# Fitting a minibinder to the helical face of a Ryr domain protein

The surface covered by this binder was a stretch of helices on a ryanodine receptor Ryr domain-containing protein from Ectothiorhodospira shaposhnikovii. Segments from near both ends of the target chain came together there, presenting leucine, valine, alanine, methionine and tyrosine side chains among small polar groups and an arginine.

Target sequence: MLDILGIARVAHETNRAYCRSLGDASQPSWRDTPGWQVDSAAKGVLAIRDGSVTKPEQSHENWLKEKEETGWKYGPEKDPDKKLHPCMVPFSKLPKEQQMKDHLFFAVVTTLLQKV

The starting design, a helical minibinder of 93 residues: DKLLDALKKILKILAKAIAGTPQAKSLSNHKKKIKFIKDNIVILKELFEEVGGSEEEADEIIDEVIDSGDYDLLSDEDVEEFAEAVVKKIKKR

Predicted structure:
């Protein structure tokens, strides 16, 4: 039986596999994932379970709102010192690969929630 | 049984997402296909362990499916055949 953290683990490893297929091996395995990222994934699962996120786009919208509230803006390359992020655009303007990450998270989480 | 249906759905979703990327479409040779399958297999092992299976059972099932066919994960048909073969062997255990 999968609990919230178990669902977050599967969603994380699904995203990690997808990133690796794009040539990005920077995501740690779940075992090595820092606590803030574990917590973020768990909150994402809870948001879907509780009905506050009903579409993949809403996960991006929530992330975007949080970044805007903490002073981040769009930049073509990520720069944490200047608080610039290339994904600070509407969901429809994200590269298809970035949109797919939100779709994968939502699909995995909803599939596993329906089986618990 | 319902959890096994979820495993099948997740594997198909992930494989189709990866197969649709430009990077995966460039992976046409045998070594790249094996590497792509192994990356998907990591997610299957995580799910199999969550349902109470052992890592050895997951490794055996994955090895059996890989050895039983020459799957082209750029082919929608082969992705579906791979996913079905994995689920079928899980159900027999």
């Amino acid at each position: 039986m999968l609990d919230i953290l178990g669902i977050a683990r599967v969603a994380h490893e699904t995203n990690r596999a997808y990133c690796r297929s794009l040539g990005d091996a920077s995501q740690p395995s779940w075992r090595d994932t820092p606590g803030w990222q574990v917590d973020s994934a768990a909150k994402g699962v809870l948001a879907i379970r509780d009905g506050s996120v009903t579409k993949p786009e809403q996960s991006h919208e929530n992330w975007l709102k949080e970044k805007e509230e903490t002073g981040w803006k769009y930049g073509p390359e990520k720069d944490p010192d200047k608080k610039l992020h290339p994904c600070m655009v509407p969901f429809s303007k994200l590269p298809k690969e970035q949109q797919m990450k939100d779709h994968l998270f939502f699909a995995v989480v909803t599939t596993l929630l329906q089986k618990v | 049984d319902k959890l096994l249906d979820a495993l099948k759905k997740i594997l198909k979703i992930l494989a189709k997402a990866i197969a649709g990327t430009p990077q995966a479409k460039s992976l046409s040779n045998h070594k790249k296909k094996i590497k792509f399958i192994k990356d998907n297999i990591v997610i299957l092992k995580e799910l199999f362990e969550e349902v109470g299976g052992s890592e050895e059972e997951a490794d055996e099932i994955i090895d059996e499916v890989i050895d039983s066919g020459d799957y082209d994960l750029l082919s929608d048909e082969d992705v579906e055949e791979f996913a079905e073969a994995v689920v079928k062997k899980i159900k027999k255990r």

In each round, a script made one substitution in the best design so far, called the reference. All structures and binding outcomes described here were computed by a model that predicts complexes and rates their interfaces, and none was measured.

## The third helix and its acidic side chains

Round 1 tried Glu46Arg, which was predicted to destabilize the complex. In the reference, Glu46 on the binder's third helix lay against the target's Arg9 and formed a salt bridge with it. With arginine there, the model could not place the binder with confidence. Repulsion between neighbouring positive charges was a plausible cause, and Glu46 stayed.

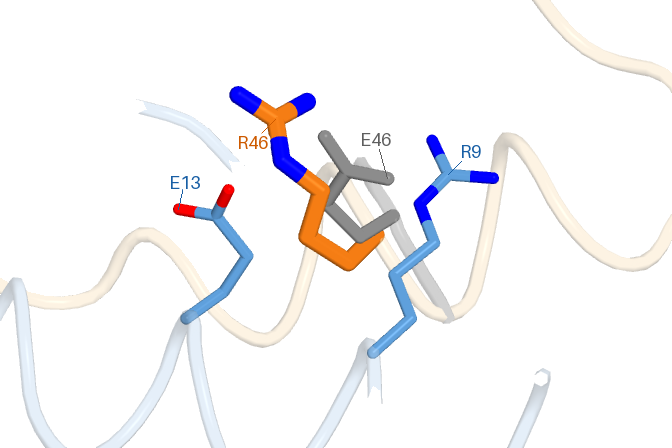
Glu46Arg beside target Arg9 and Glu13, with the old side chain in gray, the new one in orange and the target's residues in blue. Each close-up shows one of several predicted models, with close polar atoms joined by dashes; the text follows the consensus of the predictions, so the two can differ.

Asp39Ala, in round 2, left the design about as likely to bind, by the model. Neither the aspartate nor the alanine made a lasting contact with the target from this part of the third helix, so the charge seemed to matter little to the interface. The reference was unchanged.

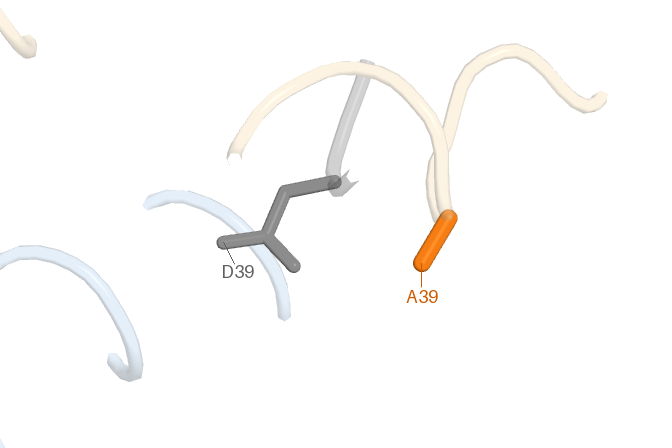
Asp39Ala, with the old binder laid onto the new pose and no target residue near enough to draw.

## The end of the first helix and its loop

In round 3, Ile18Tyr made binding less likely, by the model. The binder's Ile18 had rested on the target's Ser21, whereas the tyrosine variant had no reliable docking position. The site may have suited the shape and nonpolar character of isoleucine better than a long ring ending in a hydroxyl.

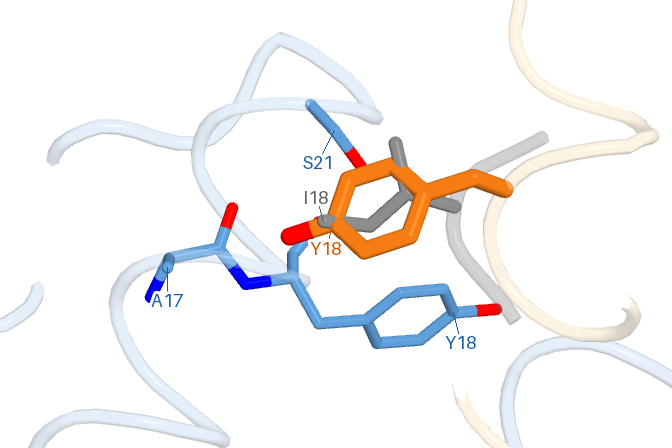
Ile18Tyr with target Ala17, Tyr18 and Ser21.

Round 4 changed the neighbouring binder residue with Ala17Val, and the prediction was a less stable complex. Alanine's methyl group had nestled against the target's Tyr18, Met100 and Leu104. Valine is hydrophobic too, yet the binder's placement became uncertain, which suggested that the extra methyl groups were hard to accommodate.

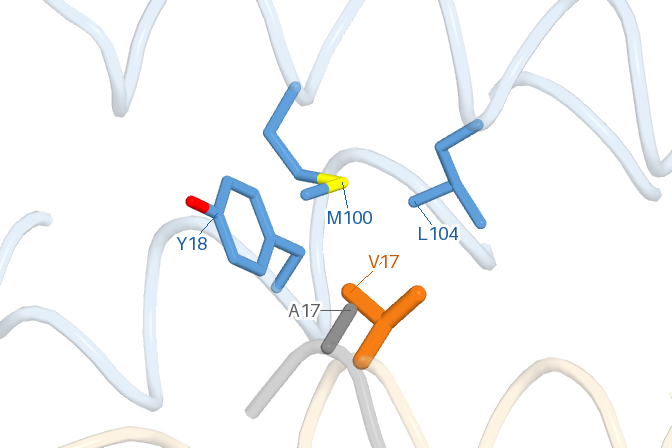
Ala17Val facing target Tyr18, Met100 and Leu104.

Thr21Ile followed in round 5 and was predicted to destabilize the complex severely. Thr21, in the loop after the binder's first helix, had touched the target's Leu22. Isoleucine might seem a natural partner for leucine, but no trustworthy arrangement emerged. Perhaps the loop needed threonine's smaller size or its hydroxyl.

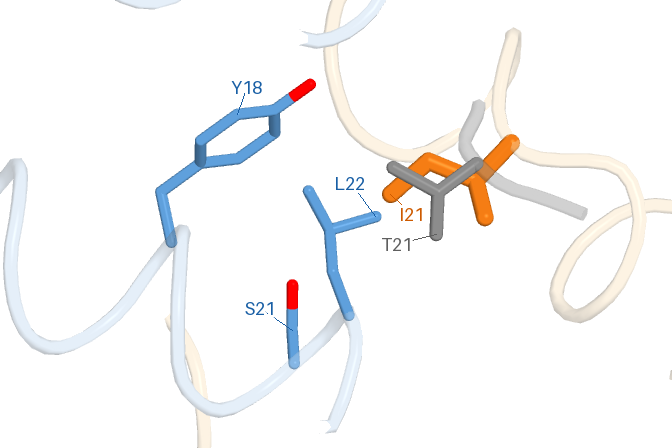
Thr21Ile near target Tyr18, Ser21 and Leu22.

## Across the faces of the first and third helices

With Leu47Tyr in round 6, the model judged the design less likely to bind than the reference, which was still the starting sequence. Leu47, on the binder's third helix, had no consistent target contact, and the tyrosine variant could not be positioned reliably. The contacts did not explain this loss.

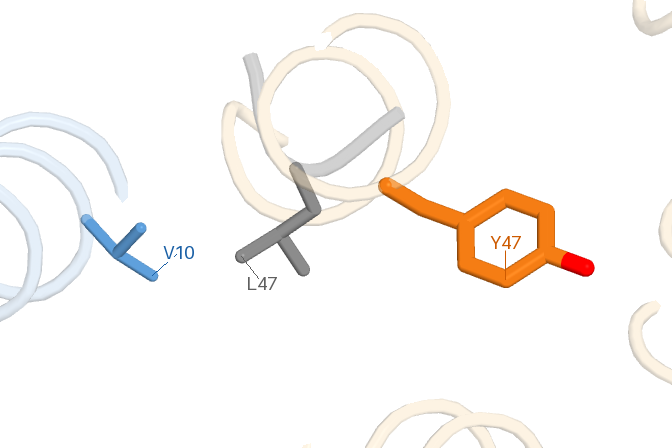
Leu47Tyr near target Val10, with the variant laid onto the earlier design's pose.

Round 7 returned to the first helix with Ala17Trp, a substitution predicted to destabilize the complex. It put the largest side chain where alanine had met the target's Tyr18, Met100 and Leu104. Tryptophan often packs well with such residues when it has room, and the uncertain docking suggested that here it had too little.

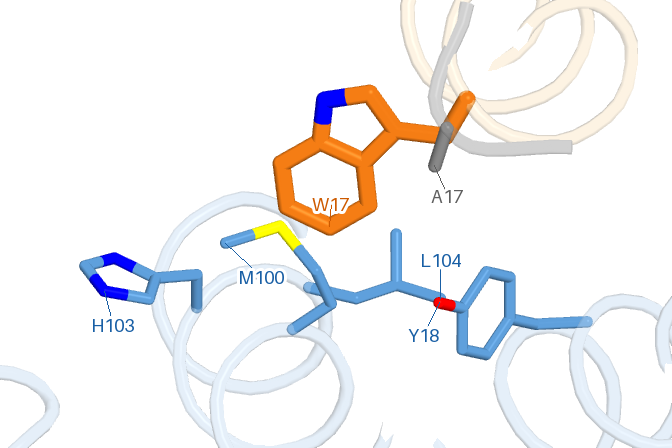
Ala17Trp with target Tyr18, Met100, His103 and Leu104.

By the model, Ile10Lys in round 8 made the design far less likely to bind. Ile10, on the binder's first helix, had packed against the target's Val108 and Leu112, and with lysine no convincing complex formed. Burying a charged group against hydrocarbon costs it its surrounding water, which probably added to the loss of isoleucine's fit.

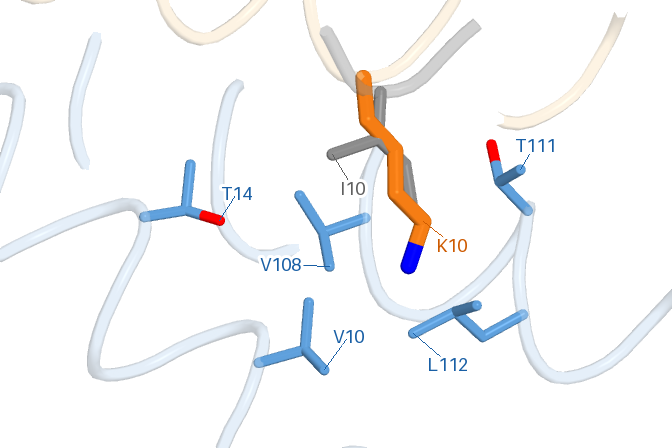
Ile10Lys among target Val10, Thr14, Val108, Thr111 and Leu112, with the variant laid onto the earlier design's pose.

Round 9 tested Glu46Gln, and predicted stability hardly moved. The binder gave up its salt bridge to the target's Arg9, and the neutral glutamine leaned on the target's Glu13 instead. The bridge therefore looked dispensable, and the trouble in round 1 more likely came from adding arginine than from removing glutamate. The substitution was not kept.

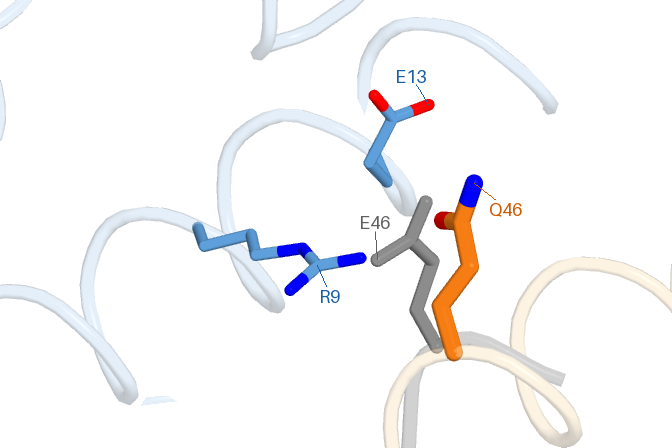
Glu46Gln beside target Arg9 and Glu13.

In round 10, Ile18Thr was predicted to destabilize the complex. Threonine branches like isoleucine but is shorter and polar, and where the binder's Ile18 had covered the target's Ser21, the model no longer gave a dependable structure. Together with the tyrosine result, this pointed to a preference for a medium-sized nonpolar side chain.

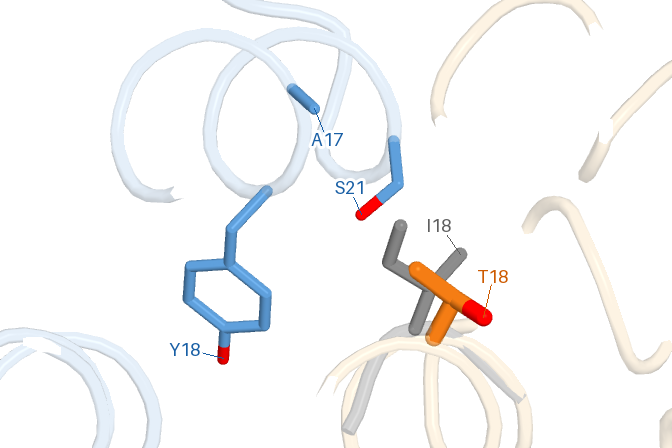
Ile18Thr with target Ala17, Tyr18 and Ser21.

Ile10Tyr, in round 11, made binding much less likely in the model's estimate. The binder's packing against the target's Val108 and Leu112 gave way to an uncertain placement. Since tyrosine is uncharged, charge alone could not account for this position's sensitivity. The patch seemed to call for a compact aliphatic group.

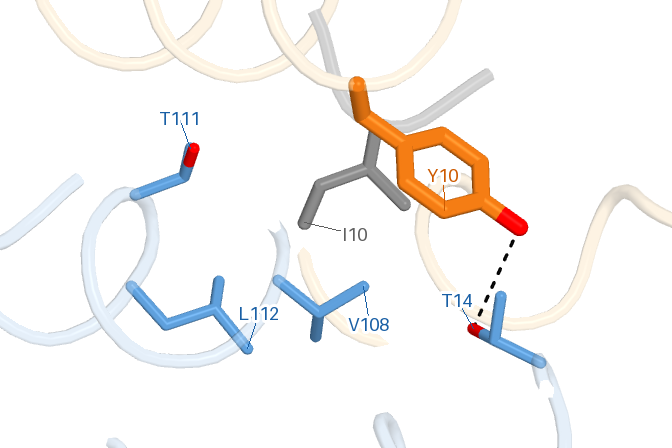
Ile10Tyr among target Thr14, Val108, Thr111 and Leu112.

Round 12 brought Ala17Ile and a large predicted destabilization. The model could not settle the binder against the target's Tyr18, Met100 and Leu104 as it had with alanine. Isoleucine, like valine, branches right beside the backbone, and its additional carbon may have worsened the crowding.

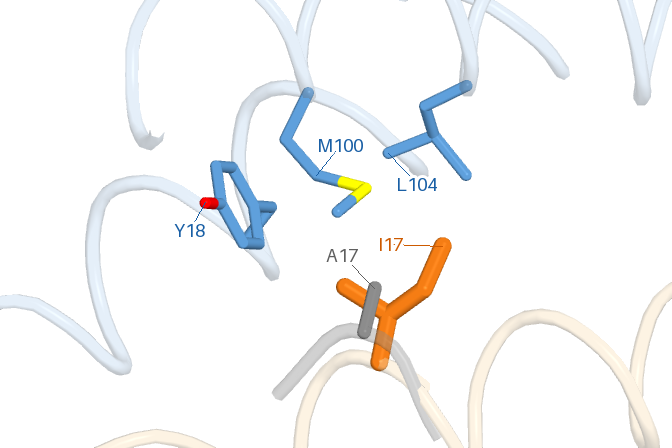
Ala17Ile facing target Tyr18, Met100 and Leu104.

After Ile43Leu in round 13, the design was about as likely to bind as before, by the model. Ile43 on the binder's third helix had only grazed the target's Val10, while leucine lay against Val10, Glu13 and Thr14. The binder's Glu50 also reached the target's Arg9. This broader contact brought no clear benefit, so Ile43 remained.

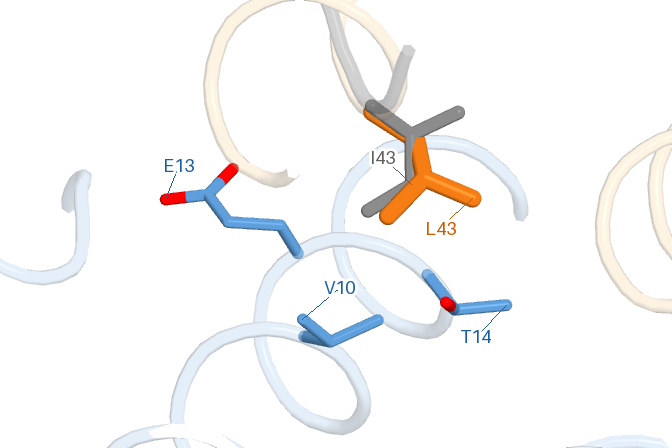
Ile43Leu with target Val10, Glu13 and Thr14.

Ala17Pro was round 14's substitution, and it was predicted to destabilize the complex. Alanine's seat on the target's Tyr18, Met100 and Leu104 was replaced by no well-defined binding mode. Proline is bulkier than alanine and lacks the backbone NH that helices use for hydrogen bonding, so it may also have distorted the binder's first helix.

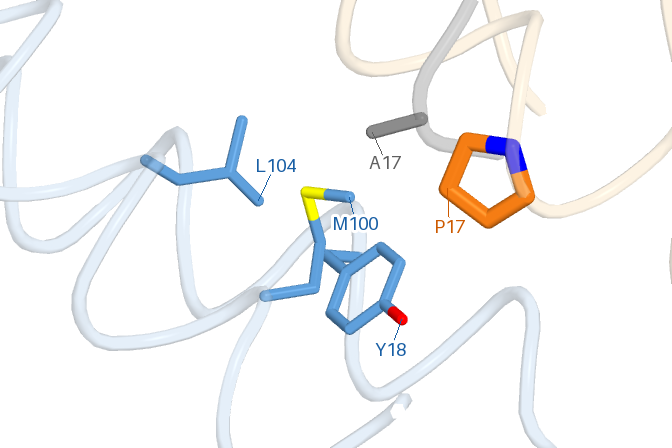
Ala17Pro near target Tyr18, Met100 and Leu104, with the variant laid onto the earlier design's pose.

In round 15, Glu46Phe made no appreciable difference to predicted stability. Phenylalanine could not form the salt bridge, but it lay along the target's Arg9 and Glu13, whose side chains have hydrocarbon stems. The binder's Ile13 also gained contact with the target's Leu104. Position 46 seemed tolerant of quite different neutral residues, and the starting design remained the reference.

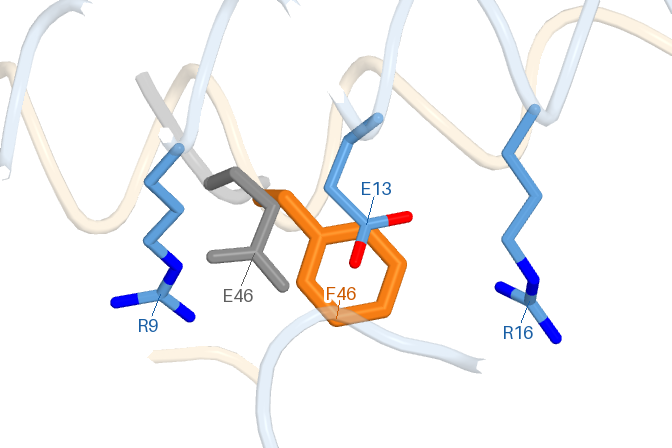
Glu46Phe beside target Arg9, Glu13 and Arg16.

## The target's amino terminus

Round 16 introduced Leu3Glu, which was predicted to stabilize the complex greatly and became the new reference. Leu3, near the start of the binder's first helix, had made no steady contact with the target. Glutamate lay against the target's Met1 and hydrogen-bonded to its backbone. A carboxylate is a good partner for the exposed NH groups at the start of a chain, so it may have anchored this end of the helix.

The binder also shifted on the target. Its Leu14 now met the target's Tyr18, its Asn40 reached Ser21 and its Leu47 reached Arg9, while its Glu46 lost the salt bridge to Arg9. The gain may have reflected this new seating as well as the hydrogen bond.

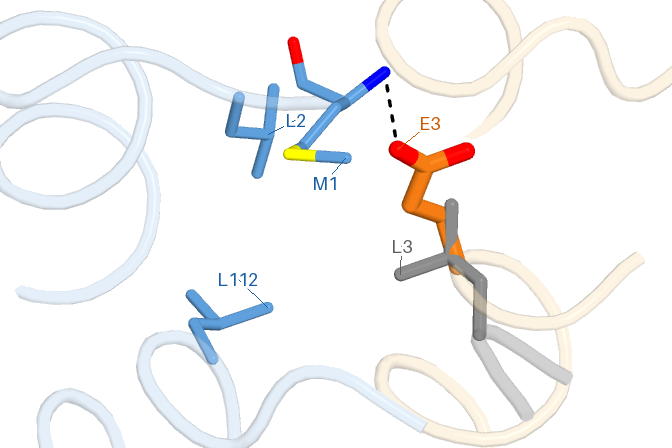
Leu3Glu with target Met1, Leu2 and Leu112.

## Around the target's Tyr18 and Ser21

Added to the Glu3 design in round 17, Asn40His made binding more likely, by the model, and was carried forward. Asn40 on the binder's third helix had touched the target's Ser21. Histidine kept that contact and extended it to Arg20, while the binder's Ile90 gained contact with the target's Gln114. A flat, mostly neutral ring plausibly offered the arginine more surface without repelling it.

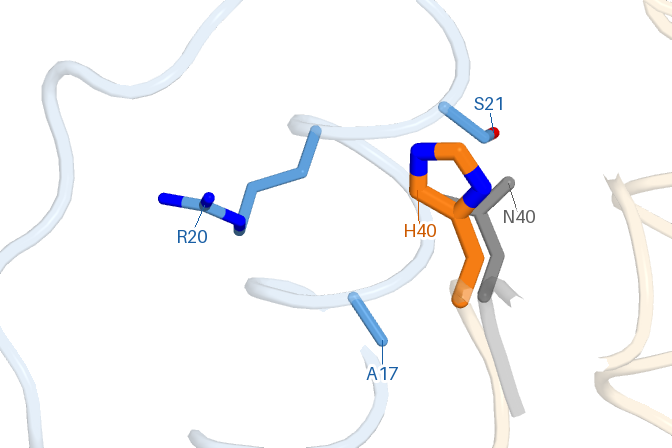
Asn40His beside target Ala17, Arg20 and Ser21.

Round 18 tried Ala17Leu on this updated reference, and the complex was predicted to be less stable. Leucine kept alanine's contacts with the target's Tyr18, Met100 and Leu104. On the binder's fifth helix, however, Glu77 lost its salt bridge to the target's Lys96, and Glu80 came away from the target's His103. The larger residue may have wedged the nearby surfaces apart, so alanine was retained.

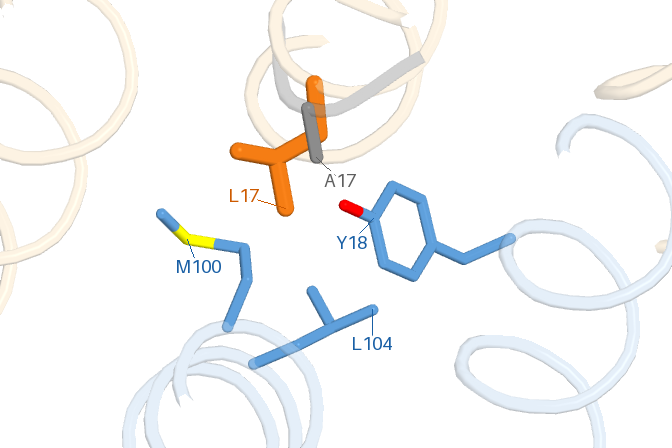
Ala17Leu facing target Tyr18, Met100 and Leu104.

His40Arg, in round 19, left the design far less likely to bind, by the model, and was dropped. The binder's histidine had rested on the target's Arg20 and Ser21, but the arginine variant could not be docked with any assurance. A long, positively charged side chain next to Arg20 was the likely difficulty.

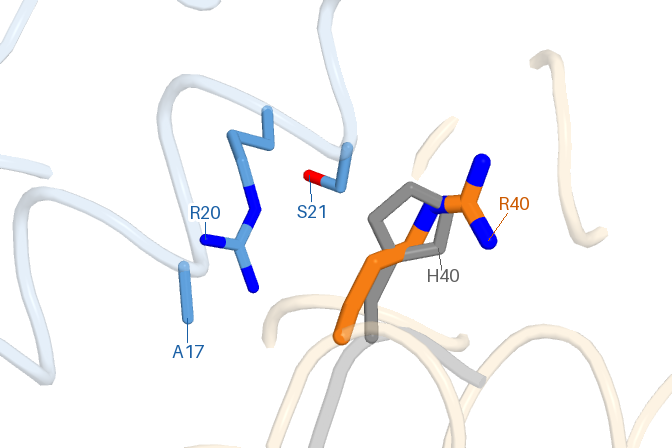
His40Arg beside target Ala17, Arg20 and Ser21.

## The whole interface

The best design carried Leu3Glu + Asn40His. By the model, it was far more likely to bind than the starting design, and its interface was predicted with confidence.

Final sequence: DKELDALKKILKILAKAIAGTPQAKSLSNHKKKIKFIKDHIVILKELFEEVGGSEEEADEIIDEVIDSGDYDLLSDEDVEEFAEAVVKKIKKR

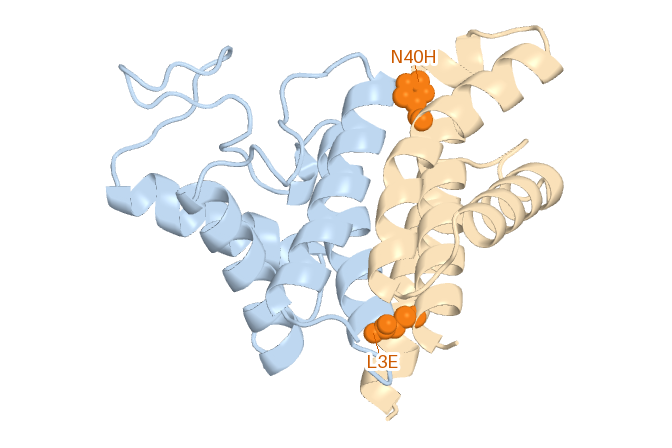
The final complex, with the target in pale blue, the binder in pale orange and the side chains of Leu3Glu + Asn40His as orange spheres.

The predictions favored a binder whose first helix fitted closely against the target. That meant isoleucine at position 10 against the target's Val108, Thr111 and Leu112, alanine at 17 against Tyr18, Met100 and Leu104, and isoleucine at 18 over Ser21. In the following loop, threonine at 21 was strongly preferred to isoleucine beside the target's Leu22. The binder's Leu14 and fifth helix also lay in the interface, though no substitution tested them.

Around that core, the predicted gains came from a glutamate at binder position 3, which in the final model hydrogen-bonded to the backbone of the target's Met1 and Leu2, and a histidine at 40 against the target's Arg20 and Ser21. On the starting design, there was latitude for alanine at 39, leucine at 43, and glutamine or phenylalanine at 46.

The predictions argued against every larger residue tried at binder position 17, as well as lysine or tyrosine at 10, tyrosine or threonine at 18, and tyrosine at 47. They also disfavored arginine at 40 or 46, where the binder faced the target's own arginines.